# Mutating a helical minibinder against a CpXC domain protein

The target was a CpXC domain-containing protein from unclassified Elusimicrobiota, and the sequence may represent one domain of it. The binding site spanned the target's N-terminus, several strands and a neighbouring helix with its trailing loop. The binder was a two-helix design of 67 residues.

Target sequence: MSFTNYDQVKCPCGHIFEVELYSSINVQQDPELREKILAGELNVVVCPECSMPFYAERFILYLDPSAELIAFVYPALFVSDRPCWEKKMFEDFENAQKELPDFFFKEQKFSYTPVIFFGLDNLVEVLITGEEKTGKKVLSEK

Starting binder: QKNKLKELYLKLILLKIKMIKIEEAMKKAEENGEEDKYYILTEYFEVVFEEYIEVVEEMKEEIKKQQ

In silico complex, binder last:
């Protein structure tokens, strides 16, 4: 399931306001959100003061179970300290796995590696490249 | 069958990561004396936790089907 949070954002005009932003996305359950991401429309908000649309940057968890993809999408500016954020991502992922109930793992072991992006544009690039590399499969899903 | 368990496992991981991050945000709000923010975060945690419990139960049922 996809989730939203109320967040405080600042318009380029300087106005500060609260708005509902997506904080995690499951594109298998909510495929329209994948289309919004590809169109550059996810978390684009309109300033109530100046009416200018702008992209409201925040951390997003992106999940596509059919592609076995779980991605940590950090704000683009965080790329300047990539090693710190990669470490944090792996710690959070490992801690989440350790805290799952043990009965799930009696005969099943899953080994997944999370992927990191800095900004939605980098995620879009991978989604488009993946479609081209798996063209037939992507077309059957339309 | 393994695809369904895989889907549920990834959902559980996502929901657990969200709970961890909400708890971190709650701790920061408490340290900063941001009481309204803390309360809003507890409401978000409860929503995520309810979904987590539903997925745990779904996984239990799926494991039973595969026995």
């Amino acid at each position: 399931m996809s989730f939203t949070n109320y967040d405080q954002v600042k318009c380029p005009c300087g106005h500060i306001f609260e708005v509902e932003l997506y904080s995690s996305i499951n594109v298998q359950q909510d495929p329209e959100l994948r289309e919004k991401i590809l169109a550059g429309e996810l978390n684009v908000v309109v300033c109530p003061e100046c009416s200018m649309p702008f992209y409201a940057e925040r951390f997003i968890l992106y999940l596509d179970p059919s592609a076995e993809l779980i991605a940590f999408v950090y704000p683009a500016l965080f790329v300047s300290d990539r090693p710190c954020w990669e470490k944090k991502m792996f710690e959070d992922f490992e801690n989440a796995q350790k805290e799952l109930p043990d009965f799930f793992f009696k005969e099943q072991k899953f080994s997944y590696t999370p992927v990191i992006f800095f900004g939605l544009d980098n995620l879009v690039e991978v989604l488009i490249t993946g479609e081209e590399k798996t063209g037939k499969k992507v077309l059957s899903e339309k | 069958q393994k695809n369904k368990l895989k889907e549920l496992y990834l959902k559980l991981i996502l929901l657990k990561i969200k709970m961890i991050k909400i708890e971190e945000a709650m701790k920061k709000a408490e340290e900063n004396g941001e009481e309204d923010k803390y309360y809003i975060l507890t409401e978000y945690f409860e929503v995520v936790f309810e979904e987590y419990i539903e997925v745990v139960e779904e996984m239990k049922e799926e494991i039973k089907k595969q026995q």

All structures and binding effects described here came from computation rather than experiment. Each step mutated the best design so far and was compared with it. Mutations always refer to the binder.

## The strand surface and its margins

Step 1 was L14Y/I40R. Binder Leu14, in helix 1, had packed against target Leu61 and Leu63, while Ile40, in helix 2, had no stable contact. Predicted binding improved, and both mutations were carried forward. Tyr14 kept those contacts, reached target Ser24, Ile25 and Asn26, and hydrogen-bonded to Ser24 and the backbones of Met1 and Ile25. Arg40 packed against target Tyr6 and formed a salt bridge with Glu18. Either the broader coverage or the charge pairing could have accounted for the gain.

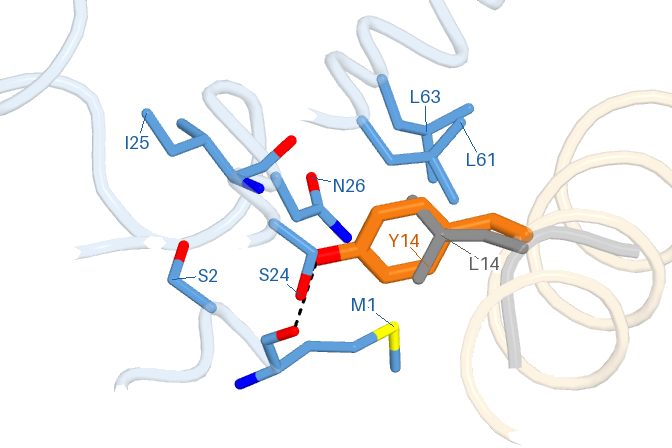
L14Y near target Met1, Ser24, Ile25, Leu61 and Leu63, with the old side chain gray, the new one orange and target residues blue. Throughout, dashed lines are the polar contacts of just the one model drawn; a bond that most other predictions lack is treated as absent in the text.

Step 2, Y14F/V48A/V55A, removed the hydrogen-bonding hydroxyl of binder Tyr14 and shortened Val48, which touched target Phe3, and Val55, which had no lasting partner. Predicted binding was essentially unchanged, so the variant was not kept. Phe14 retained the packing and Ala48 still reached target Phe3, suggesting that the lost hydrogen bonds were dispensable.

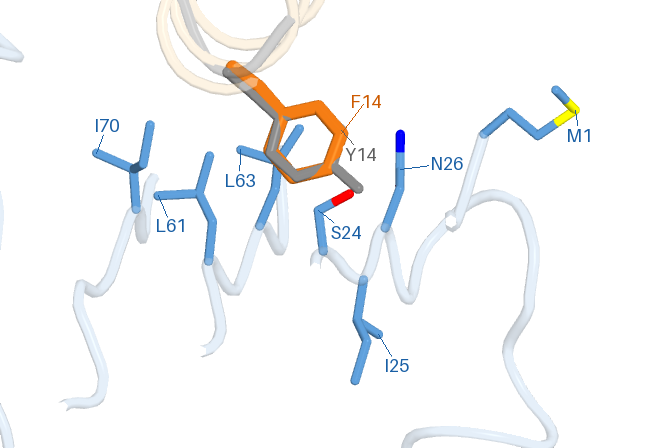
Y14F beside target Ser24, Ile25, Asn26, Leu61 and Leu63.

In step 3, E7D/L12I altered binder Glu7, which hydrogen-bonded to target Gln28 and touched Pro65, and Leu12, which lay against target Phe104. Predicted binding held level, and neither mutation was retained. Both chemically similar replacements preserved these contacts.

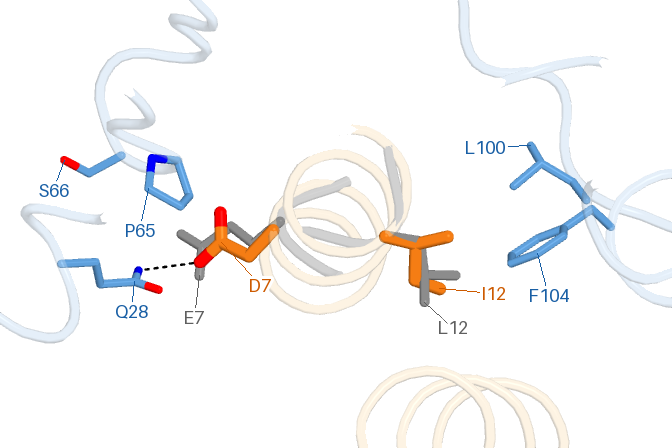
E7D and L12I with target Gln28, Pro65 and Phe104.

Step 4 introduced L15Y/I17L/V56I. Binder Leu15 had contacted target Phe3; Ile17 had sat among Leu61, Phe72, Phe93 and Ala96; and Val56 had touched Pro101 and Phe103. The variant was set aside with predicted binding unchanged. Leu17 occupied the same hydrophobic patch and Tyr15 added a hydrogen bond to the target's Met1 backbone, but Ile56 lost Phe103. Small gains and losses may have cancelled.

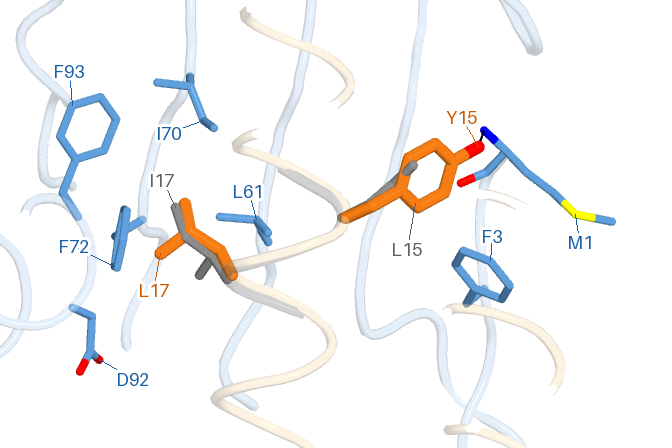
I17L and L15Y among target Met1, Phe3, Leu61, Phe72 and Phe93.

## The target's helix and trailing loop

Step 5, I63L/Q67N, changed binder Ile63, which rested on target Phe103, and the terminal Gln67, which had no stable partner. No clear change in predicted binding followed, and the pair was dropped. Leu63 of the binder kept the hydrophobic contact, while Asn67 only grazed target Glu107.

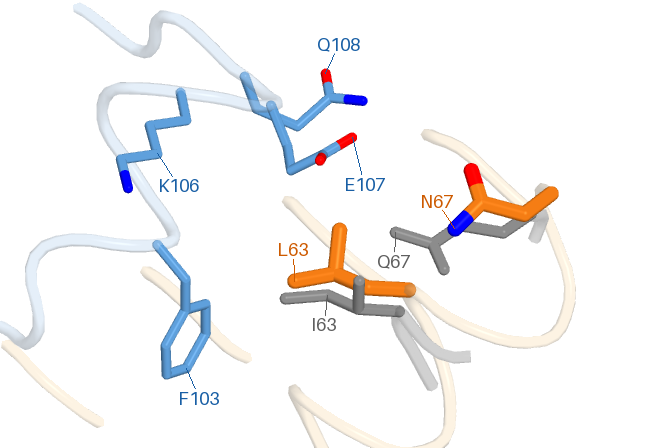
I63L and Q67N near target Phe103 and Glu107.

Step 6 combined Y9D/I20N/Y52F. Binder Tyr9 had hydrogen-bonded to target Gln97 and packed against Leu100, Phe104, Phe110 and Tyr112. Binder Ile20 had touched target Asn95 and Ala96, and Tyr52 had brushed Glu99, Leu100 and Pro101. Predicted binding was improved, making this the best design so far.

Asp9 kept target Phe110 and hydrogen-bonded to Tyr112, Asn20 hydrogen-bonded to Glu99, and Phe52 settled against Leu100. Binder Leu10 also gained target Leu63 and Ile70, although Ile13 lost Ala96 and Leu100. Helix 1 may have seated better against the strands, but no single mutation could be credited.

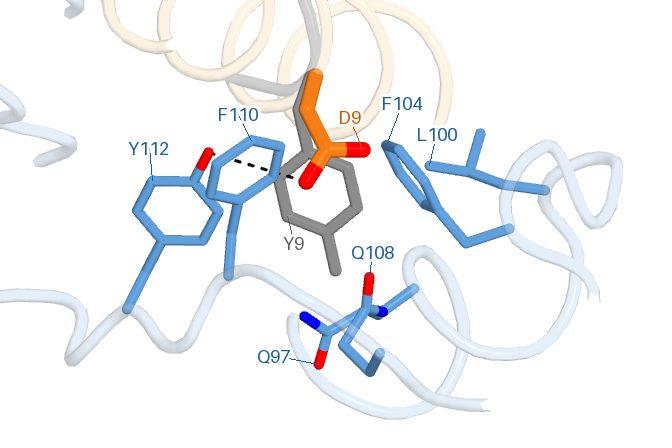
Y9D with target Gln97, Leu100, Phe104, Phe110 and Tyr112.

Step 7 was K21F/D36K/V47A. Binder Lys21 had packed against target Phe59 and formed a salt bridge with Asp92, despite the like charge of nearby Lys88. Binder Asp36 had no regular partner, and Val47 grazed target Phe3. Predicted binding was greatly reduced, and the variant was rejected. No reliable binding arrangement emerged. Phenylalanine cannot pair with the target's Asp92, which offered a plausible cause.

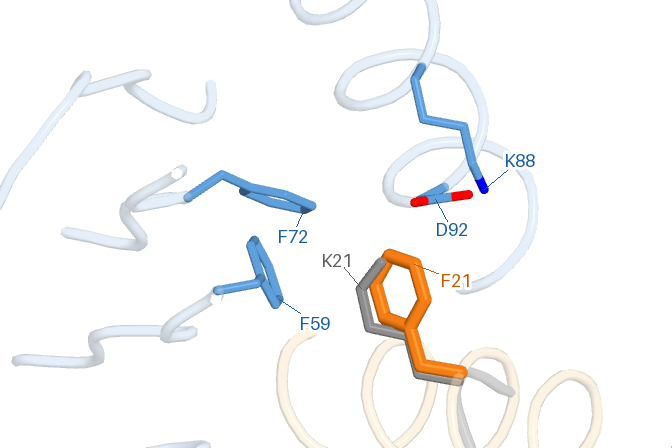
K21F superimposed on the earlier complex, near target Phe59, Lys88 and Asp92.

Step 8, K21F/Y44L, paired the same lysine replacement with a change at binder Tyr44, which touched target Asn5 and hydrogen-bonded to the Tyr6 backbone. This variant was discarded after a large reduction in predicted binding. The binder lay differently, with Phe21 against target Phe93, Gln97, Leu100 and Phe110, and Leu44 against Pro101. Lys21 may therefore have helped to fix the binder's position.

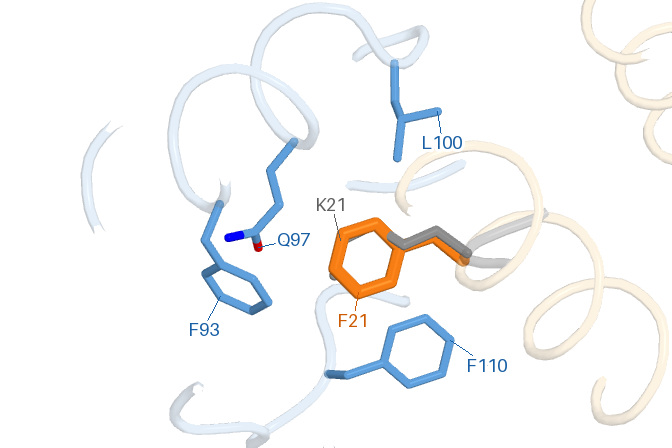
K21F with the two binders superimposed, beside target Phe93, Gln97, Leu100 and Phe110.

In step 9, K16V/K60R replaced binder Lys16, which lay along target Ala96, Glu99 and Leu100 and formed a salt bridge with Glu99. Binder Lys60 had only skimmed target Phe103. Predicted binding fell sharply, and the mutations were not kept. The complex could not be modelled with confidence. Valine lacks lysine's reach and charge, making it a likelier cause than the conservative change to arginine.

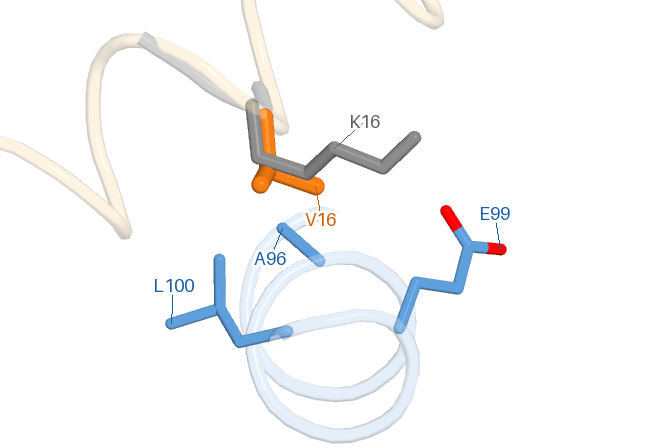
K16V superimposed on the earlier complex, near target Ala96, Glu99 and Leu100.

## Around the target's N-terminus

Step 10, K11E/K64R, reversed the charge of binder Lys11, which touched target Leu63, and altered Lys64, which had no persistent contact. Predicted binding stayed about the same, and the best design so far stood. Glu11 kept target Leu63 and hydrogen-bonded to Gln29, while Arg64 remained unengaged. Position 11 apparently did not need a positive charge.

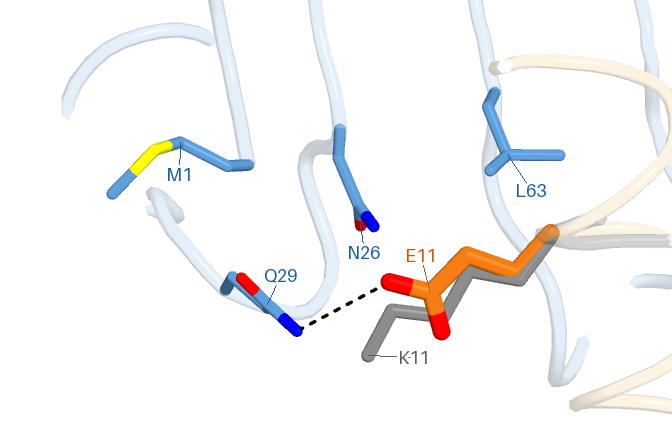
K11E near target Met1, Asn26, Gln29 and Leu63.

Step 11 tested Y44L/M59F. Binder Tyr44 had engaged target Asn5 and Tyr6, and Met59 had contacted Phe103. With predicted binding unchanged, neither mutation was adopted. Leu44 moved to target Phe3 and the binder's Phe59 to target Phe104, so alternative hydrophobic contacts seemed sufficient. Tolerance of Y44L here pointed to K21F as the main cause of the loss in step 8.

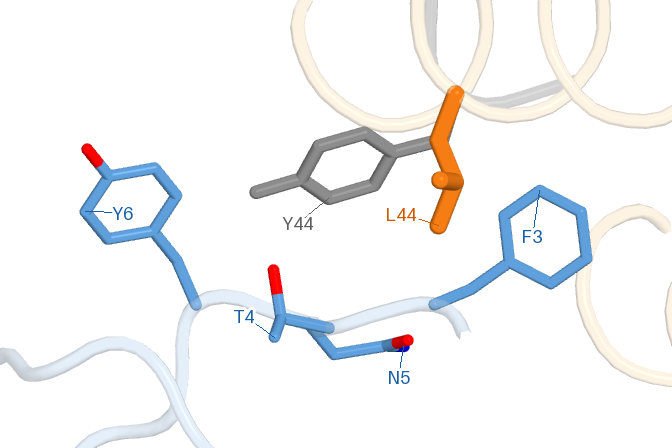
Y44L beside target Phe3, Thr4, Asn5 and Tyr6.

Step 12, E24M/E51Y, removed two binder charges. Glu24 had formed a salt bridge with target Lys88 while lying near the like-charged Asp92, and Glu51 had touched target Met1. Predicted binding showed no real difference, and the variant was left behind. Met24 had no stable contact, whereas Tyr51 covered target Met1 and Phe3. Binder Arg40 also lost its bridge to target Glu18, so neither salt bridge appeared essential.

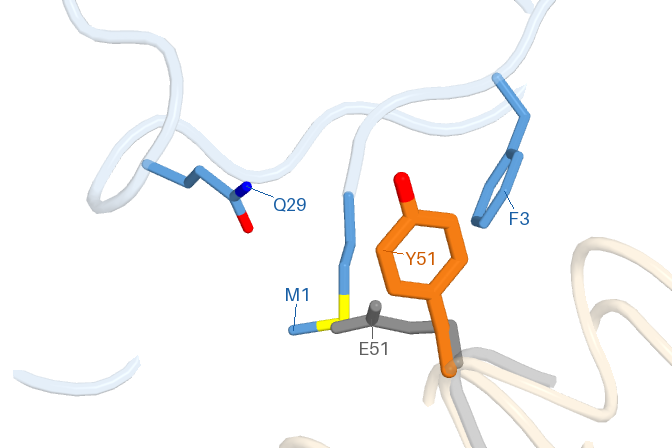
E51Y with target Met1, Phe3 and Gln29.

In step 13, K2A/K18N shortened binder Lys2, which grazed target Phe110, and Lys18, which hydrogen-bonded to Asn5 and Ser23. The result was unchanged predicted binding, and both lysines stayed. Ala2 still brushed target Phe110, while Asn18 packed against Phe3 and hydrogen-bonded to Ser24. The new polar contact probably compensated for the old ones.

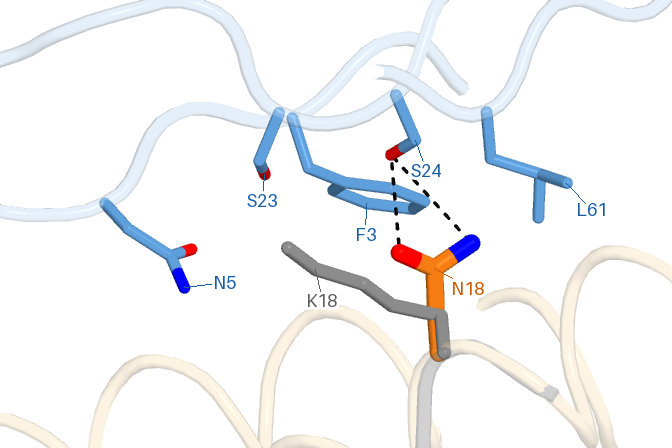
K18N near target Phe3, Asn5, Ser23 and Ser24.

## Contacts along the length of helix 1

Step 14, K16L/I63V, changed binder Lys16, the partner of target Glu99, and Ile63, which lay on Phe103. Predicted binding was much reduced, and the variant was dropped. No dependable model of the complex was obtained. Leucine is longer than the valine of step 9 but equally uncharged, suggesting that the salt bridge mattered, although I63V could have contributed.

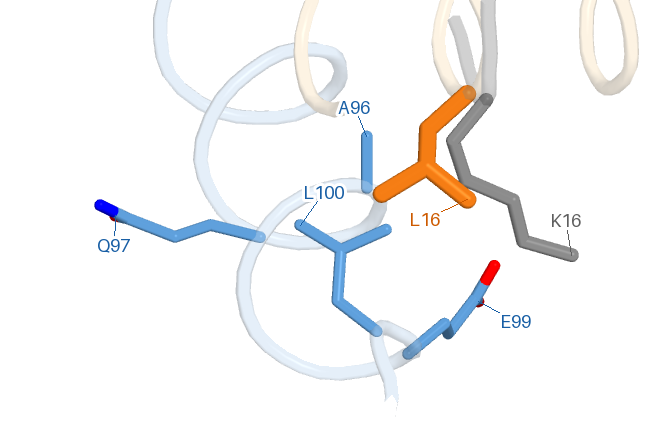
K16L superimposed on the earlier complex, near target Ala96, Glu99 and Leu100.

Step 15 was K21S/V47K/E51Q. Binder Lys21 had paired with target Asp92, Val47 had skimmed Phe3, and Glu51 had touched Met1. A steep reduction in predicted binding ruled the variant out. Ser21 only grazed target Lys88, Lys47 brushed Tyr6, and Gln51 packed against Phe3. Both small and bulky replacements of Lys21 had now accompanied large losses, implicating its lost charge and reach, though neither was tested alone.

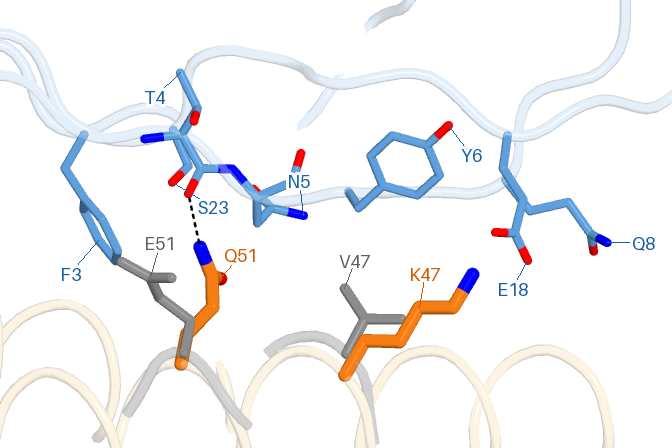
E51Q and V47K with the two binders superimposed, near target Phe3, Asn5 and Tyr6.

Step 16 introduced K6Q/K11R. Binder Lys6 had formed a salt bridge with target Glu68, packed against Phe110 and shared a backbone hydrogen bond with Tyr112. Binder Lys11 had touched target Leu63. Predicted binding dropped greatly, and the pair was rejected. The binder shifted, leaving neither new residue in stable contact. Because position 11 had tolerated glutamate, loss of the Lys6 salt bridge was the likelier cause, though arginine's bulk could not be excluded.

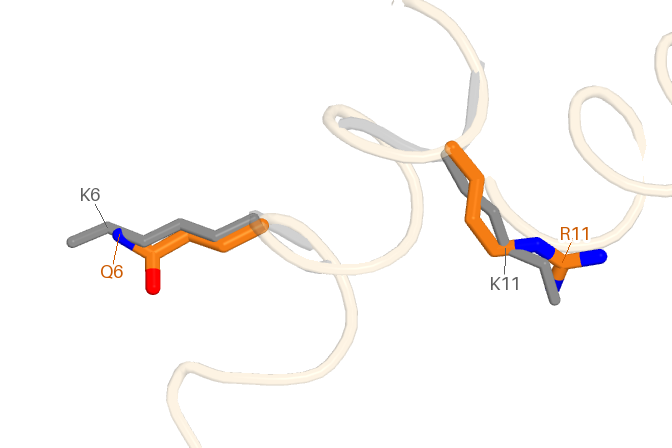
K6Q and K11R with the two binders superimposed and no target residue drawn.

In step 17, K2E/E24Y altered binder Lys2, at the fringe of target Phe110, and Glu24, the partner of target Lys88. The variant had greatly reduced predicted binding and was not retained. Its placement on the target was uncertain. Since alanine at position 2 and methionine at position 24 had been tolerated, the lost contacts did not explain this result. The added negative charge or the bulky ring may have been responsible.

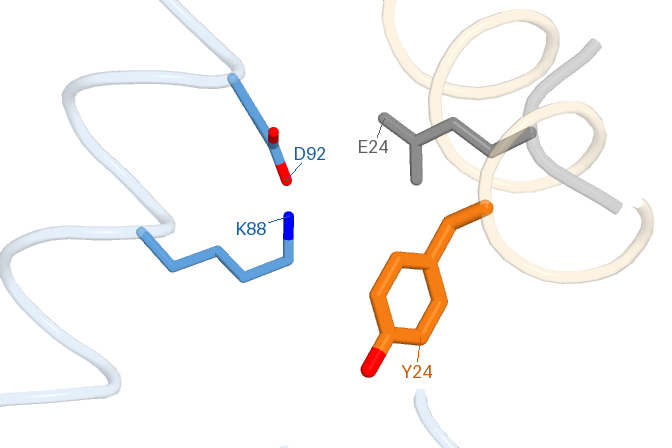
E24Y beside target Lys88 and Asp92.

Step 18 combined D9W/Y14V/Y44M. Binder Asp9 had engaged target Phe110 and Tyr112; Tyr14 had spanned Met1, Ser24 to Asn26, Leu61 and Leu63; and Tyr44 had contacted Asn5 and Tyr6. Predicted binding was effectively unchanged, and the mutations were not carried forward. Trp9 packed against target Gln97 and Phe110 to Tyr112, Val14 against Leu61, Leu63 and Ile70, and Met44 against Asn5. The larger Trp9 may have offset lost contacts, or these positions may simply have been permissive.

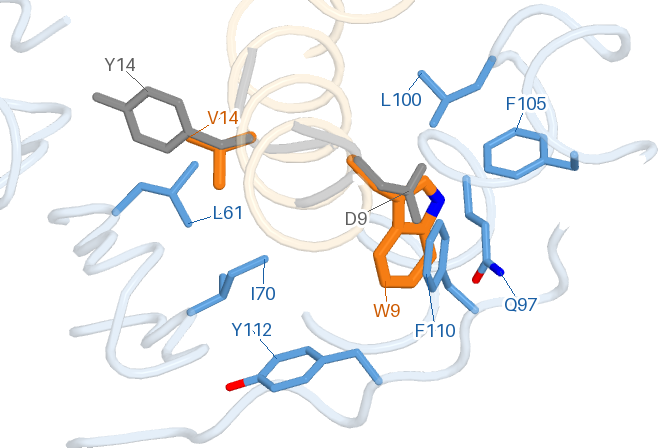
Y14V and D9W with target Leu61, Ile70, Gln97, Phe110 and Tyr112.

## The interface as a whole

The best design overall came from step 6 and carried Y9D/L14Y/I20N/I40R/Y52F. Its predicted binding was improved over the start, and its interface was modelled with confidence.

Final binder: QKNKLKELDLKLIYLKIKMNKIEEAMKKAEENGEEDKYYRLTEYFEVVFEEFIEVVEEMKEEIKKQQ

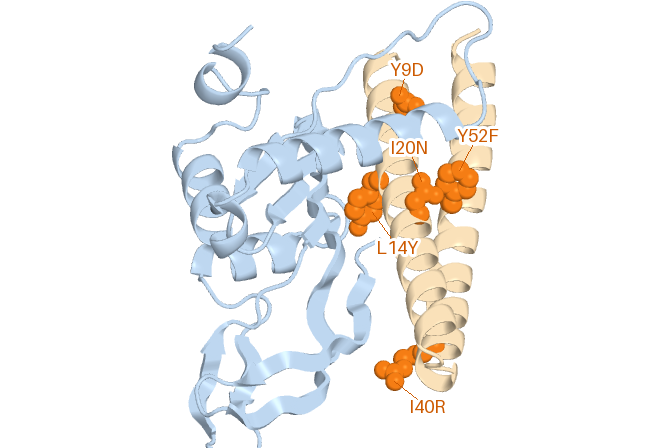
The final complex, with the target pale blue, the binder pale orange and side chains that differ from the start shown as orange spheres.

The predictions favored an interface carried by helix 1. Binder positions 10, 13, 14 and 17 supplied hydrophobic side chains to the surface formed by target Leu61, Leu63, Ile70, Phe72 and Phe93. Helix 2 added nonpolar contacts from positions 48, 52, 56, 59 and 63 to target Phe3, Leu100 and Phe103. Tyr14 and Arg40 were favored as a pair, and Asp9, Asn20 and Phe52 as a group, while positions 9, 11, 14, 18 and 44 accepted varied chemistry.

The clearest preference was for long, positive side chains at binder positions 16 and 21, facing target Glu99 and Asp92, and more tentatively at position 6, facing Glu68. The predictions argued against replacing these lysines with uncharged residues, and against combining Glu2 with Tyr24 in the binder.